The target is a cupin domain-containing protein from Brucella.

Target sequence (residues cited without a prefix): MTDMELQIGGVIEAPGFRGTVLGCLEAGAVVIEAEINGEIEAHVSHNTEVAVLLSGCMRVVMQGEERLFRVGEFVIIPKGVEHAVVAEIPSRLLLIGAMD

Starting antibody Fv (heavy chain H: and light chain L:, each numbered sequentially): VH: DVQLQESGPSLVKPSQTLSLTCSVTGDTIRYLSWSWIRKFPGNRLEYMGYVRKRRPNVYNPSLKSRISITRDTSKNQYYLDLNSVTTEDTATYYCANLALDYWGQGTLVTVSA VL: DIVLTQSPATLSVTPGNSVSLSCRASQSIKDELHWYQQKSHESPRLLIKYASTRMSGIPSRFRGRGRGTRFRLSINSVETEDFGMYFCQQSDDYPLTFGGGTKLEIK

Predicted starting complex, target first:
């Protein structure tokens, strides 16, 4: 995911991902509602992120771990950890973390 | 958890190709990026490059076109090929993940006539 | 390439005393500096990532600090298992590069 500074209502797009900034928190953290579909290519988070699954299903691949997440479950992706996400069906999630 | 193990010849003649295998267990190599690093006599570490799923590999410019890193997801292995070796390629070779927090044990490769 | 200069090259210390190792980058690398320990006949072990974040299982006597071009690794009350080589490594730009190392040895 590319680091960006965004304002409420701003849109972030990447292959398999479309997110809308819903709010801003202290220290540059933002809350994003995102739609994902298919594979989001492996990348490294430059800040710790939390992803909460709102609908659909997603599989998250991190070093040594591959987990399927159901609605209401969440994952913490620590800073510096390479991860990929696979959504076999269109899925929605809430992302919380600093974007730089 | 994740374990990486290098394998290959310990002796290679000058001008030949050095070929190593990294076997990964406890994780699939299918989605993530995987690196090779080497340590020369005298404790100098050199990052060689990594292989990734969809984009071109990233290689250290110092190795120019001599290096190739490939993978075989069905075997859960990835490979190093270093062409036209000289005695200056004598080093301990390590496989590792992209973040360099999981390392193999390393394998010493000596380039000698 | 980003050059990392470690000093001193060798640091002799009596167990129980504290030490500080230095790593200087040839340009700003923000917080993209990581510290490794390597003992004889072992692979490198990541101690600290992103200048100050200690990896799981690393004793609290290891502390990293710094940002920009100047970074330090402190080891409070050195224990006998701490002797060996220490390397810094940057991830701000490719190729990734390592410092030349500091040898921590018993005095």

All structures and binding effects described here are computed, and only experiments could confirm them.

## Variant 1: H:L32K

H:L32K gives a large predicted loss against the starting design. In CDR-H1, H:Leu32 rests against Met62, Glu82 and His83, whereas the lysine variant cannot be placed reliably. Partly burying a charge probably costs more than the nearby glutamate can repay.

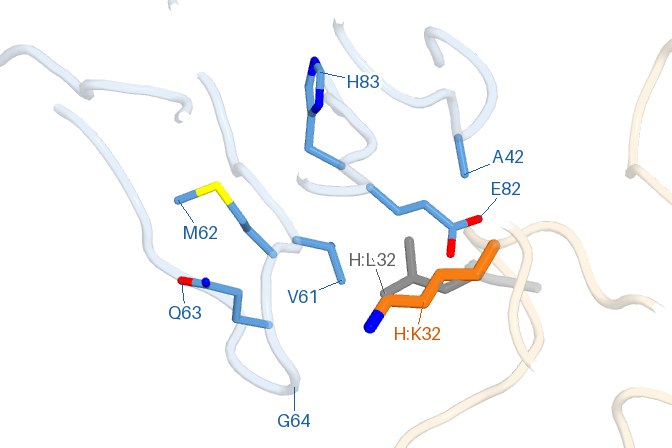
H:L32K near Met62, Glu82 and His83, with the old side chain gray, the new one orange and target residues blue. The close-ups each come from a single predicted structure, whose polar contacts are dashed; the discussion ignores those that don't recur across predictions.

## Variant 2: H:Y31R and L:E32D

Together, H:Y31R and L:E32D rank far lower than the start. H:Tyr31 lies against Glu39, Val61 and Val86, while L:Glu32 only grazes His46. No dependable complex emerges after the change. Arginine may suit the valines poorly, but the mutations' effects cannot be separated.

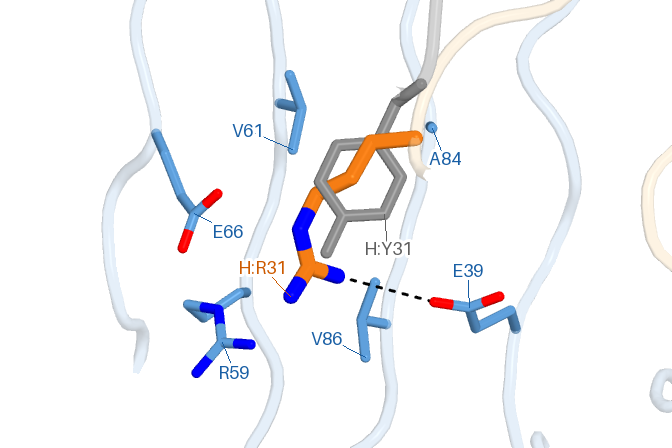
H:Y31R beside Glu39, Val61 and Val86.

## Variant 3: H:Y31D

With H:Y31D, the antibody is much less likely to bind, by the model, and its position on the target becomes uncertain. A short carboxylate would cover Val61 and Val86 poorly compared with a ring, and it could repel Glu39.

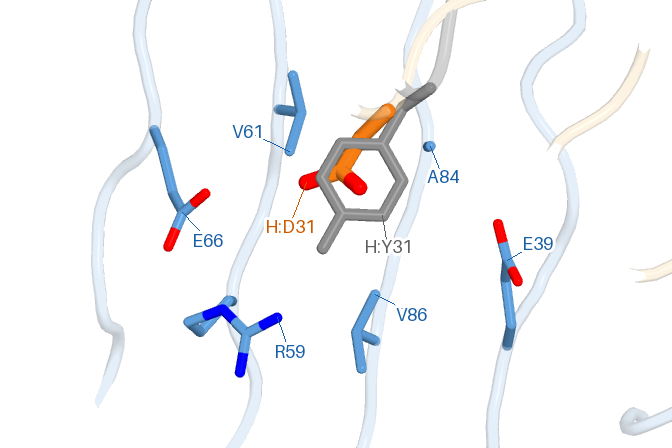
H:Y31D with Glu39, Val61 and Val86 nearby.

## Variant 4: H:L32Y

H:L32Y ranks far lower than the start. Without a trustworthy pose the cause is an inference, but the space that leucine occupies among Met62, Glu82 and His83 may be too tight for a rigid ring.

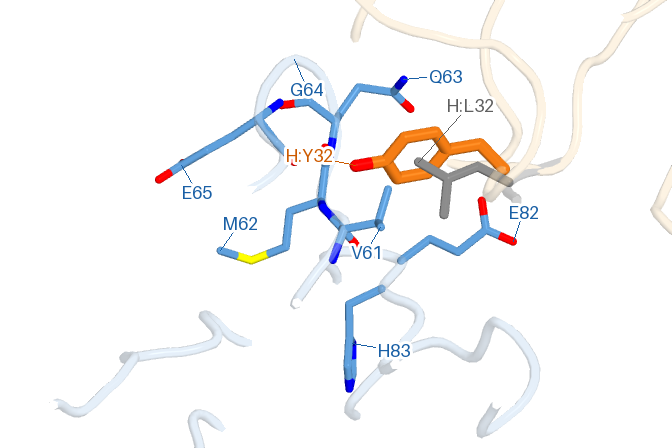
H:L32Y laid onto the earlier design's pose, near Met62, Glu82 and His83.

## Variant 5: H:D27E

H:D27E brings a predicted gain and becomes the running best. Both acids hydrogen-bond to Gln63 and the Gly64 backbone, but the packing shifts from Gly64 to Gln63. The extra methylene may let the side chain lie along this target loop while keeping its polar partners.

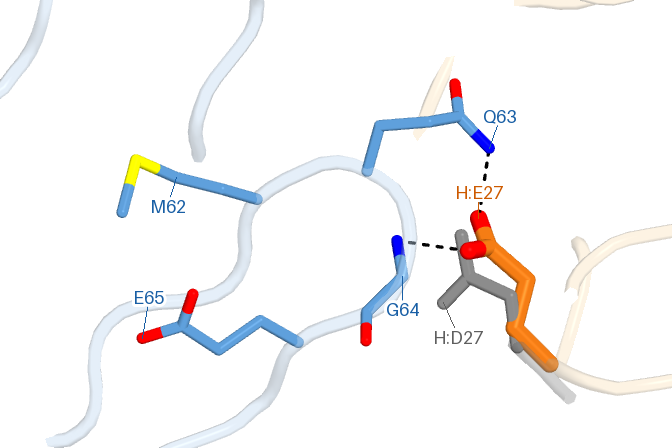
H:D27E beside Gln63 and Gly64.

## Variant 6: H:A99E

Adding H:A99E gives a design predicted to bind more weakly than the running best. In CDR-H3, alanine scarcely reaches Gly80, whereas glutamate meets Val81 and Glu82 and hydrogen-bonds to the latter's backbone. It also brings a negative charge close to Glu82, and CDR-H2 loses contacts with Glu41. These costs seem to outweigh the added packing.

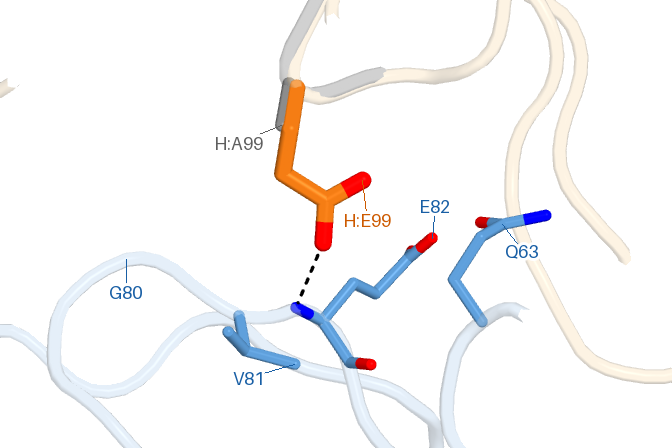
H:A99E near Gly80, Val81 and Glu82.

## Variant 7: H:Y102L

A large predicted loss follows H:Y102L. The CDR-H3 tyrosine leans on Gln63, and the leucine variant has no convincing binding mode. A flat ring may support the glutamine in a way that a shorter, branched chain cannot.

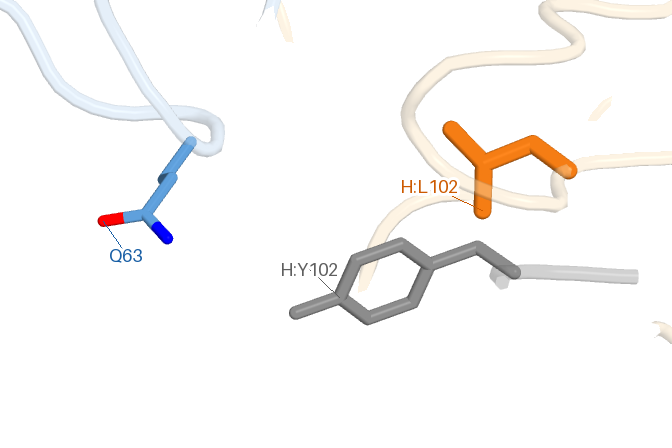
H:Y102L next to Gln63.

## Variant 8: H:Y31V

H:Y31V ranks far lower than the running best. Valine keeps tyrosine's contact with Val61 and adds Ala84, but H:Glu27 and H:Asn97 lose their hydrogen bonds to Gln63. Hydrophobic character alone appears insufficient, perhaps because the ring helps set how the loops sit.

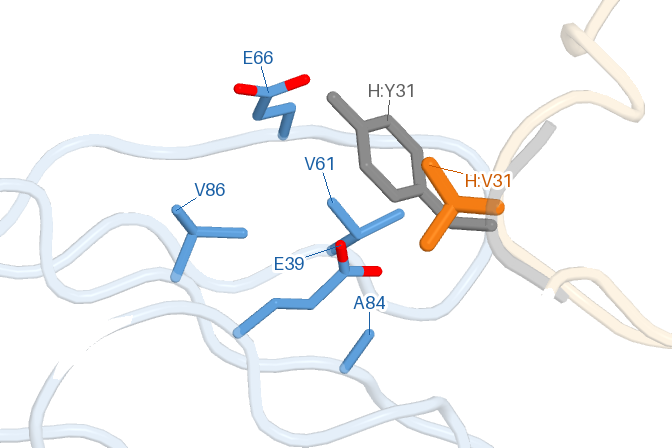
H:Y31V beside Val61 and Ala84.

## Variant 9: L:Y50L

The model makes L:Y50L less likely to bind. In CDR-L2, tyrosine spans Lys79 and Gly80, while leucine reaches only Lys79. The hydrogen bonds from H:Glu27 and H:Asn97 to Gln63 disappear again, suggesting that a light-chain change can unsettle the heavy chain's fit.

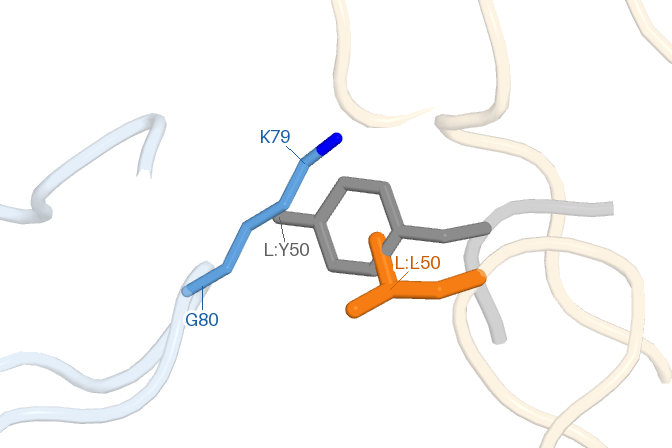
L:Y50L with Lys79 and Gly80.

## Variant 10: H:Y31K

H:Y31K is predicted to bind far more weakly. It removes the ring that covers Val61 and leaves the complex poorly defined. Since either charge fares badly here, the likelier problem is a charged group on a nonpolar patch, whatever its sign.

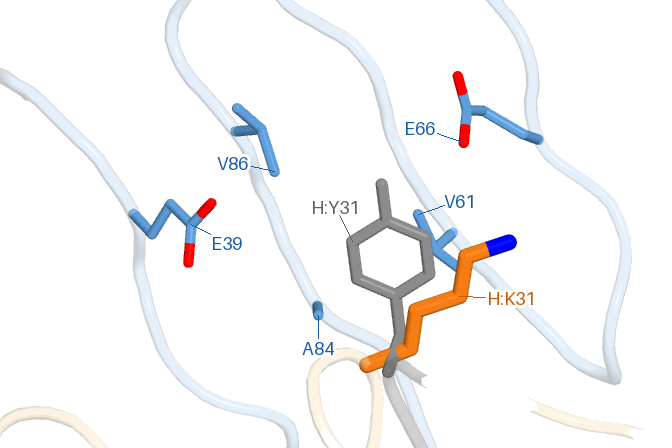
H:Y31K near Glu39, Val61 and Val86.

## Variant 11: H:E27S and H:Y31F

Combining H:E27S with H:Y31F leaves the ranking essentially unchanged, and neither is carried forward. Serine gives up glutamate's hydrogen bonds and only brushes Gln63 and Gly64, while H:Asn97 also loses its bond to Gln63. Phenylalanine contacts Glu39 and Val86 as well as Val61, and H:Trp34 now meets Gln63. The ring may matter more than the hydroxyl at H:31, although opposing effects could be cancelling.

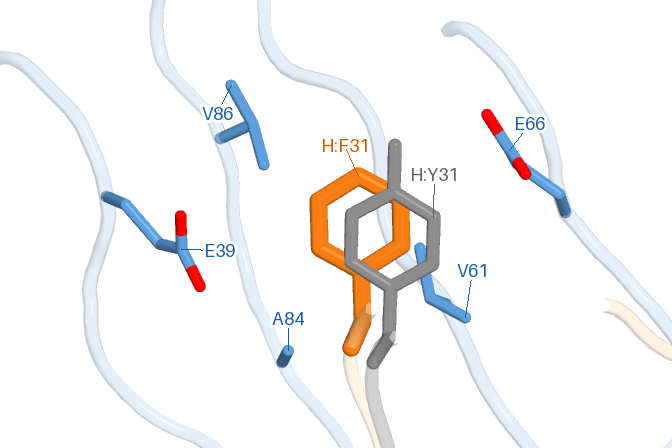
H:Y31F among Glu39, Val61 and Val86.

## Variant 12: L:D31W

L:D31W produces a large predicted loss. The CDR-L1 aspartate forms a salt bridge with Lys79, which bulky, neutral tryptophan cannot do. The variant has no reliable placement, so lost charge pairing and crowding both remain possible causes.

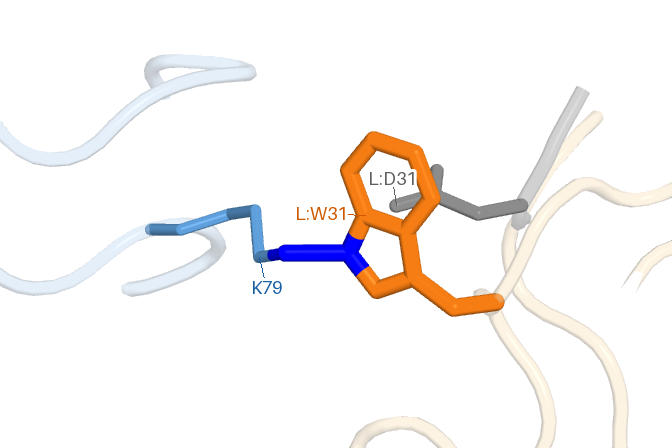
L:D31W beside Lys79.

## Variant 13: H:R55Y and H:A99V

The pair H:R55Y and H:A99V ranks higher and joins H:D27E in the running best. Tyrosine stays against Glu41 but gives up arginine's salt bridge and its hydrogen bonds to Glu41 and Ala42. Valine replaces alanine's marginal contact at Gly80 with packing against Val44. This nonpolar contact, made without the charge of H:A99E, could explain the gain, but neither mutation is tested alone.

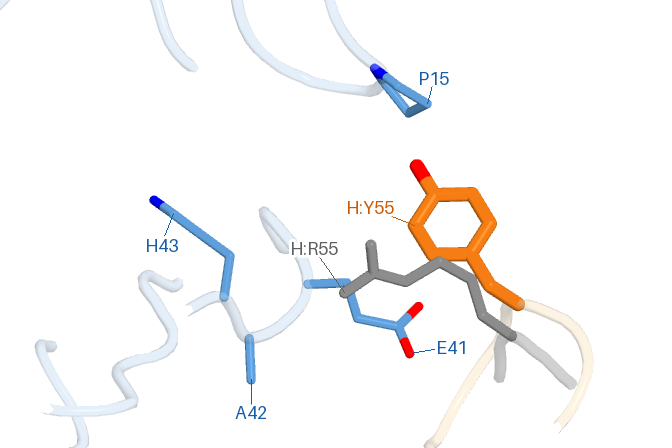
H:R55Y near Glu41 and Ala42.

## Variant 14: H:L32H

H:L32H is much less likely to bind than the new running best, according to the model. Leucine here touches Gln63, Glu82 and His83, while histidine yields no credible pose. A flat, polar ring probably fits this site poorly.

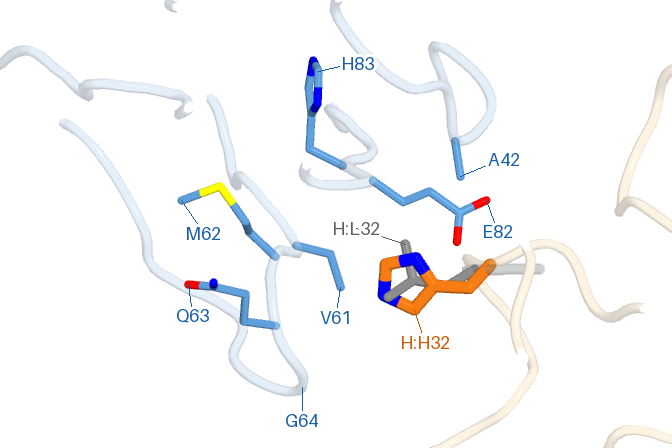
H:L32H among Gln63, Glu82 and His83.

## Variant 15: H:S33H

For H:S33H, the result is a predicted loss. Histidine retains serine's side-chain and backbone hydrogen bonds to Glu82, adds one to Glu41, and presses against Glu41, Ala42 and Glu82. Meanwhile, Gln63 loses its hydrogen bond from H:Glu27 and its packing with H:Leu32. The larger residue may gain local contacts by shifting CDR-H1.

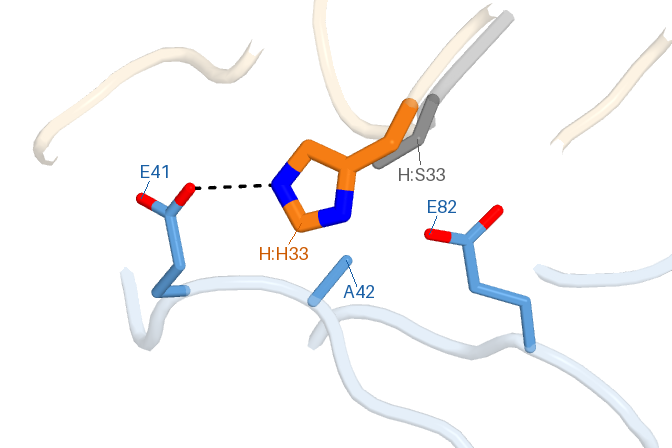
H:S33H with Glu41, Ala42 and Glu82.

## Variant 16: H:K53N

H:K53N is predicted to bind more tightly and is carried forward. In CDR-H2, lysine's salt bridge to Glu39 and backbone hydrogen bond to Glu41 give way to an asparagine hydrogen bond with Glu39. New salt bridges link H:Arg30 to Glu39 and H:Arg52 to Glu41, although H:Arg54 leaves Glu41. H:Tyr31 gains Val86 and loses a hydrogen bond to Arg59. A shorter, neutral residue may let the surrounding arginines pair more favorably with the acids.

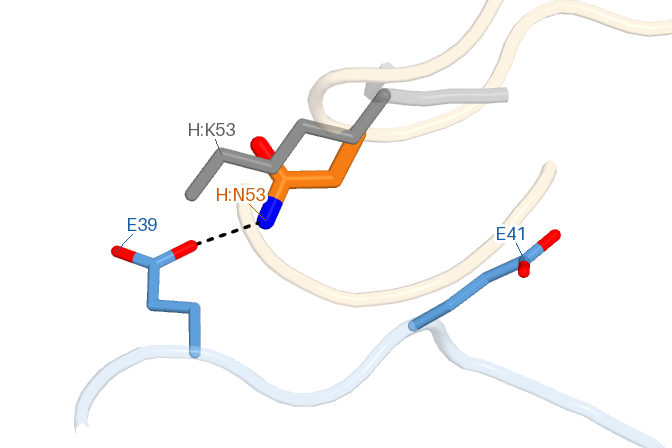
H:K53N beside Glu39 and Glu41.

## Variant 17: H:L32W

H:L32W ranks far lower than the running best. Leucine now nestles among Val61, Met62, Gln63, Glu82 and His83, and the tryptophan variant finds no well-defined arrangement. The indole is probably too large, despite being hydrophobic.

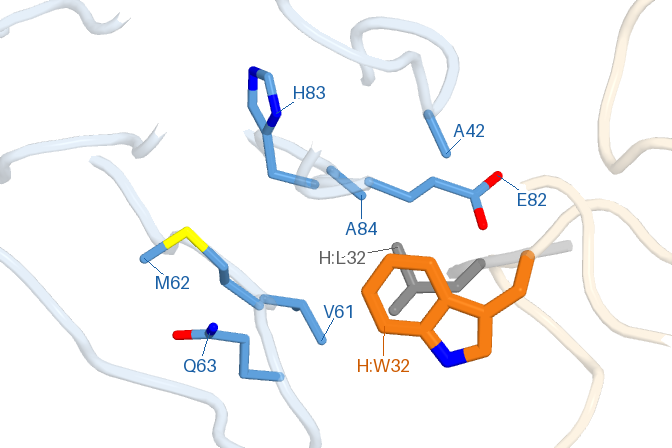
H:L32W among Val61, Met62, Gln63, Glu82 and His83.

## The resulting design

The best design overall carries H:D27E, H:K53N, H:R55Y and H:A99V, with the light chain unchanged. It ranks far higher than the start, and its interface is predicted with moderate confidence.

Final sequence: VH: DVQLQESGPSLVKPSQTLSLTCSVTGETIRYLSWSWIRKFPGNRLEYMGYVRNRYPNVYNPSLKSRISITRDTSKNQYYLDLNSVTTEDTATYYCANLVLDYWGQGTLVTVSA VL: DIVLTQSPATLSVTPGNSVSLSCRASQSIKDELHWYQQKSHESPRLLIKYASTRMSGIPSRFRGRGRGTRFRLSINSVETEDFGMYFCQQSDDYPLTFGGGTKLEIK

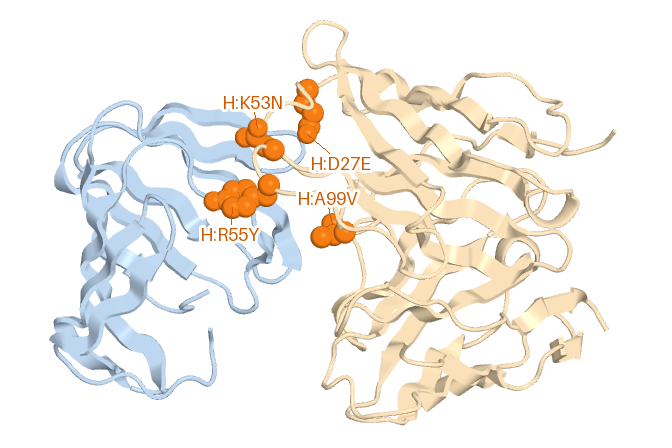
The whole final complex, with the target pale blue, the binder pale orange and side chains that differ from the start as orange spheres.

## What the predictions favor

The predictions favor close shape matching between CDR-H1 and the target's strands. That means an aromatic ring at H:31 over Val61 and Val86, leucine at H:32, and a small serine at H:33 bonded to Glu82. Gln63 is best surrounded by H:Glu27, H:Asn97 and the ring of H:Tyr102.

At Glu39 and Glu41, the preferred arrangement is a neutral asparagine at H:53 among arginines at H:30, H:52 and H:54. H:Tyr55 against Glu41 and H:Val99 against Val44 are favored as a pair. On the light chain, L:Asp31 supplies a countercharge for Lys79, and L:Tyr50 covers Lys79 and Gly80.

The model disfavors charged residues or valine at H:31, lysine or rings at H:32, histidine at H:33, an acid at H:99, tryptophan at L:31, and leucine in place of H:Tyr102 or L:Tyr50. Added local contacts do not ensure a predicted gain, particularly when hydrogen bonds to Gln63 are lost in exchange.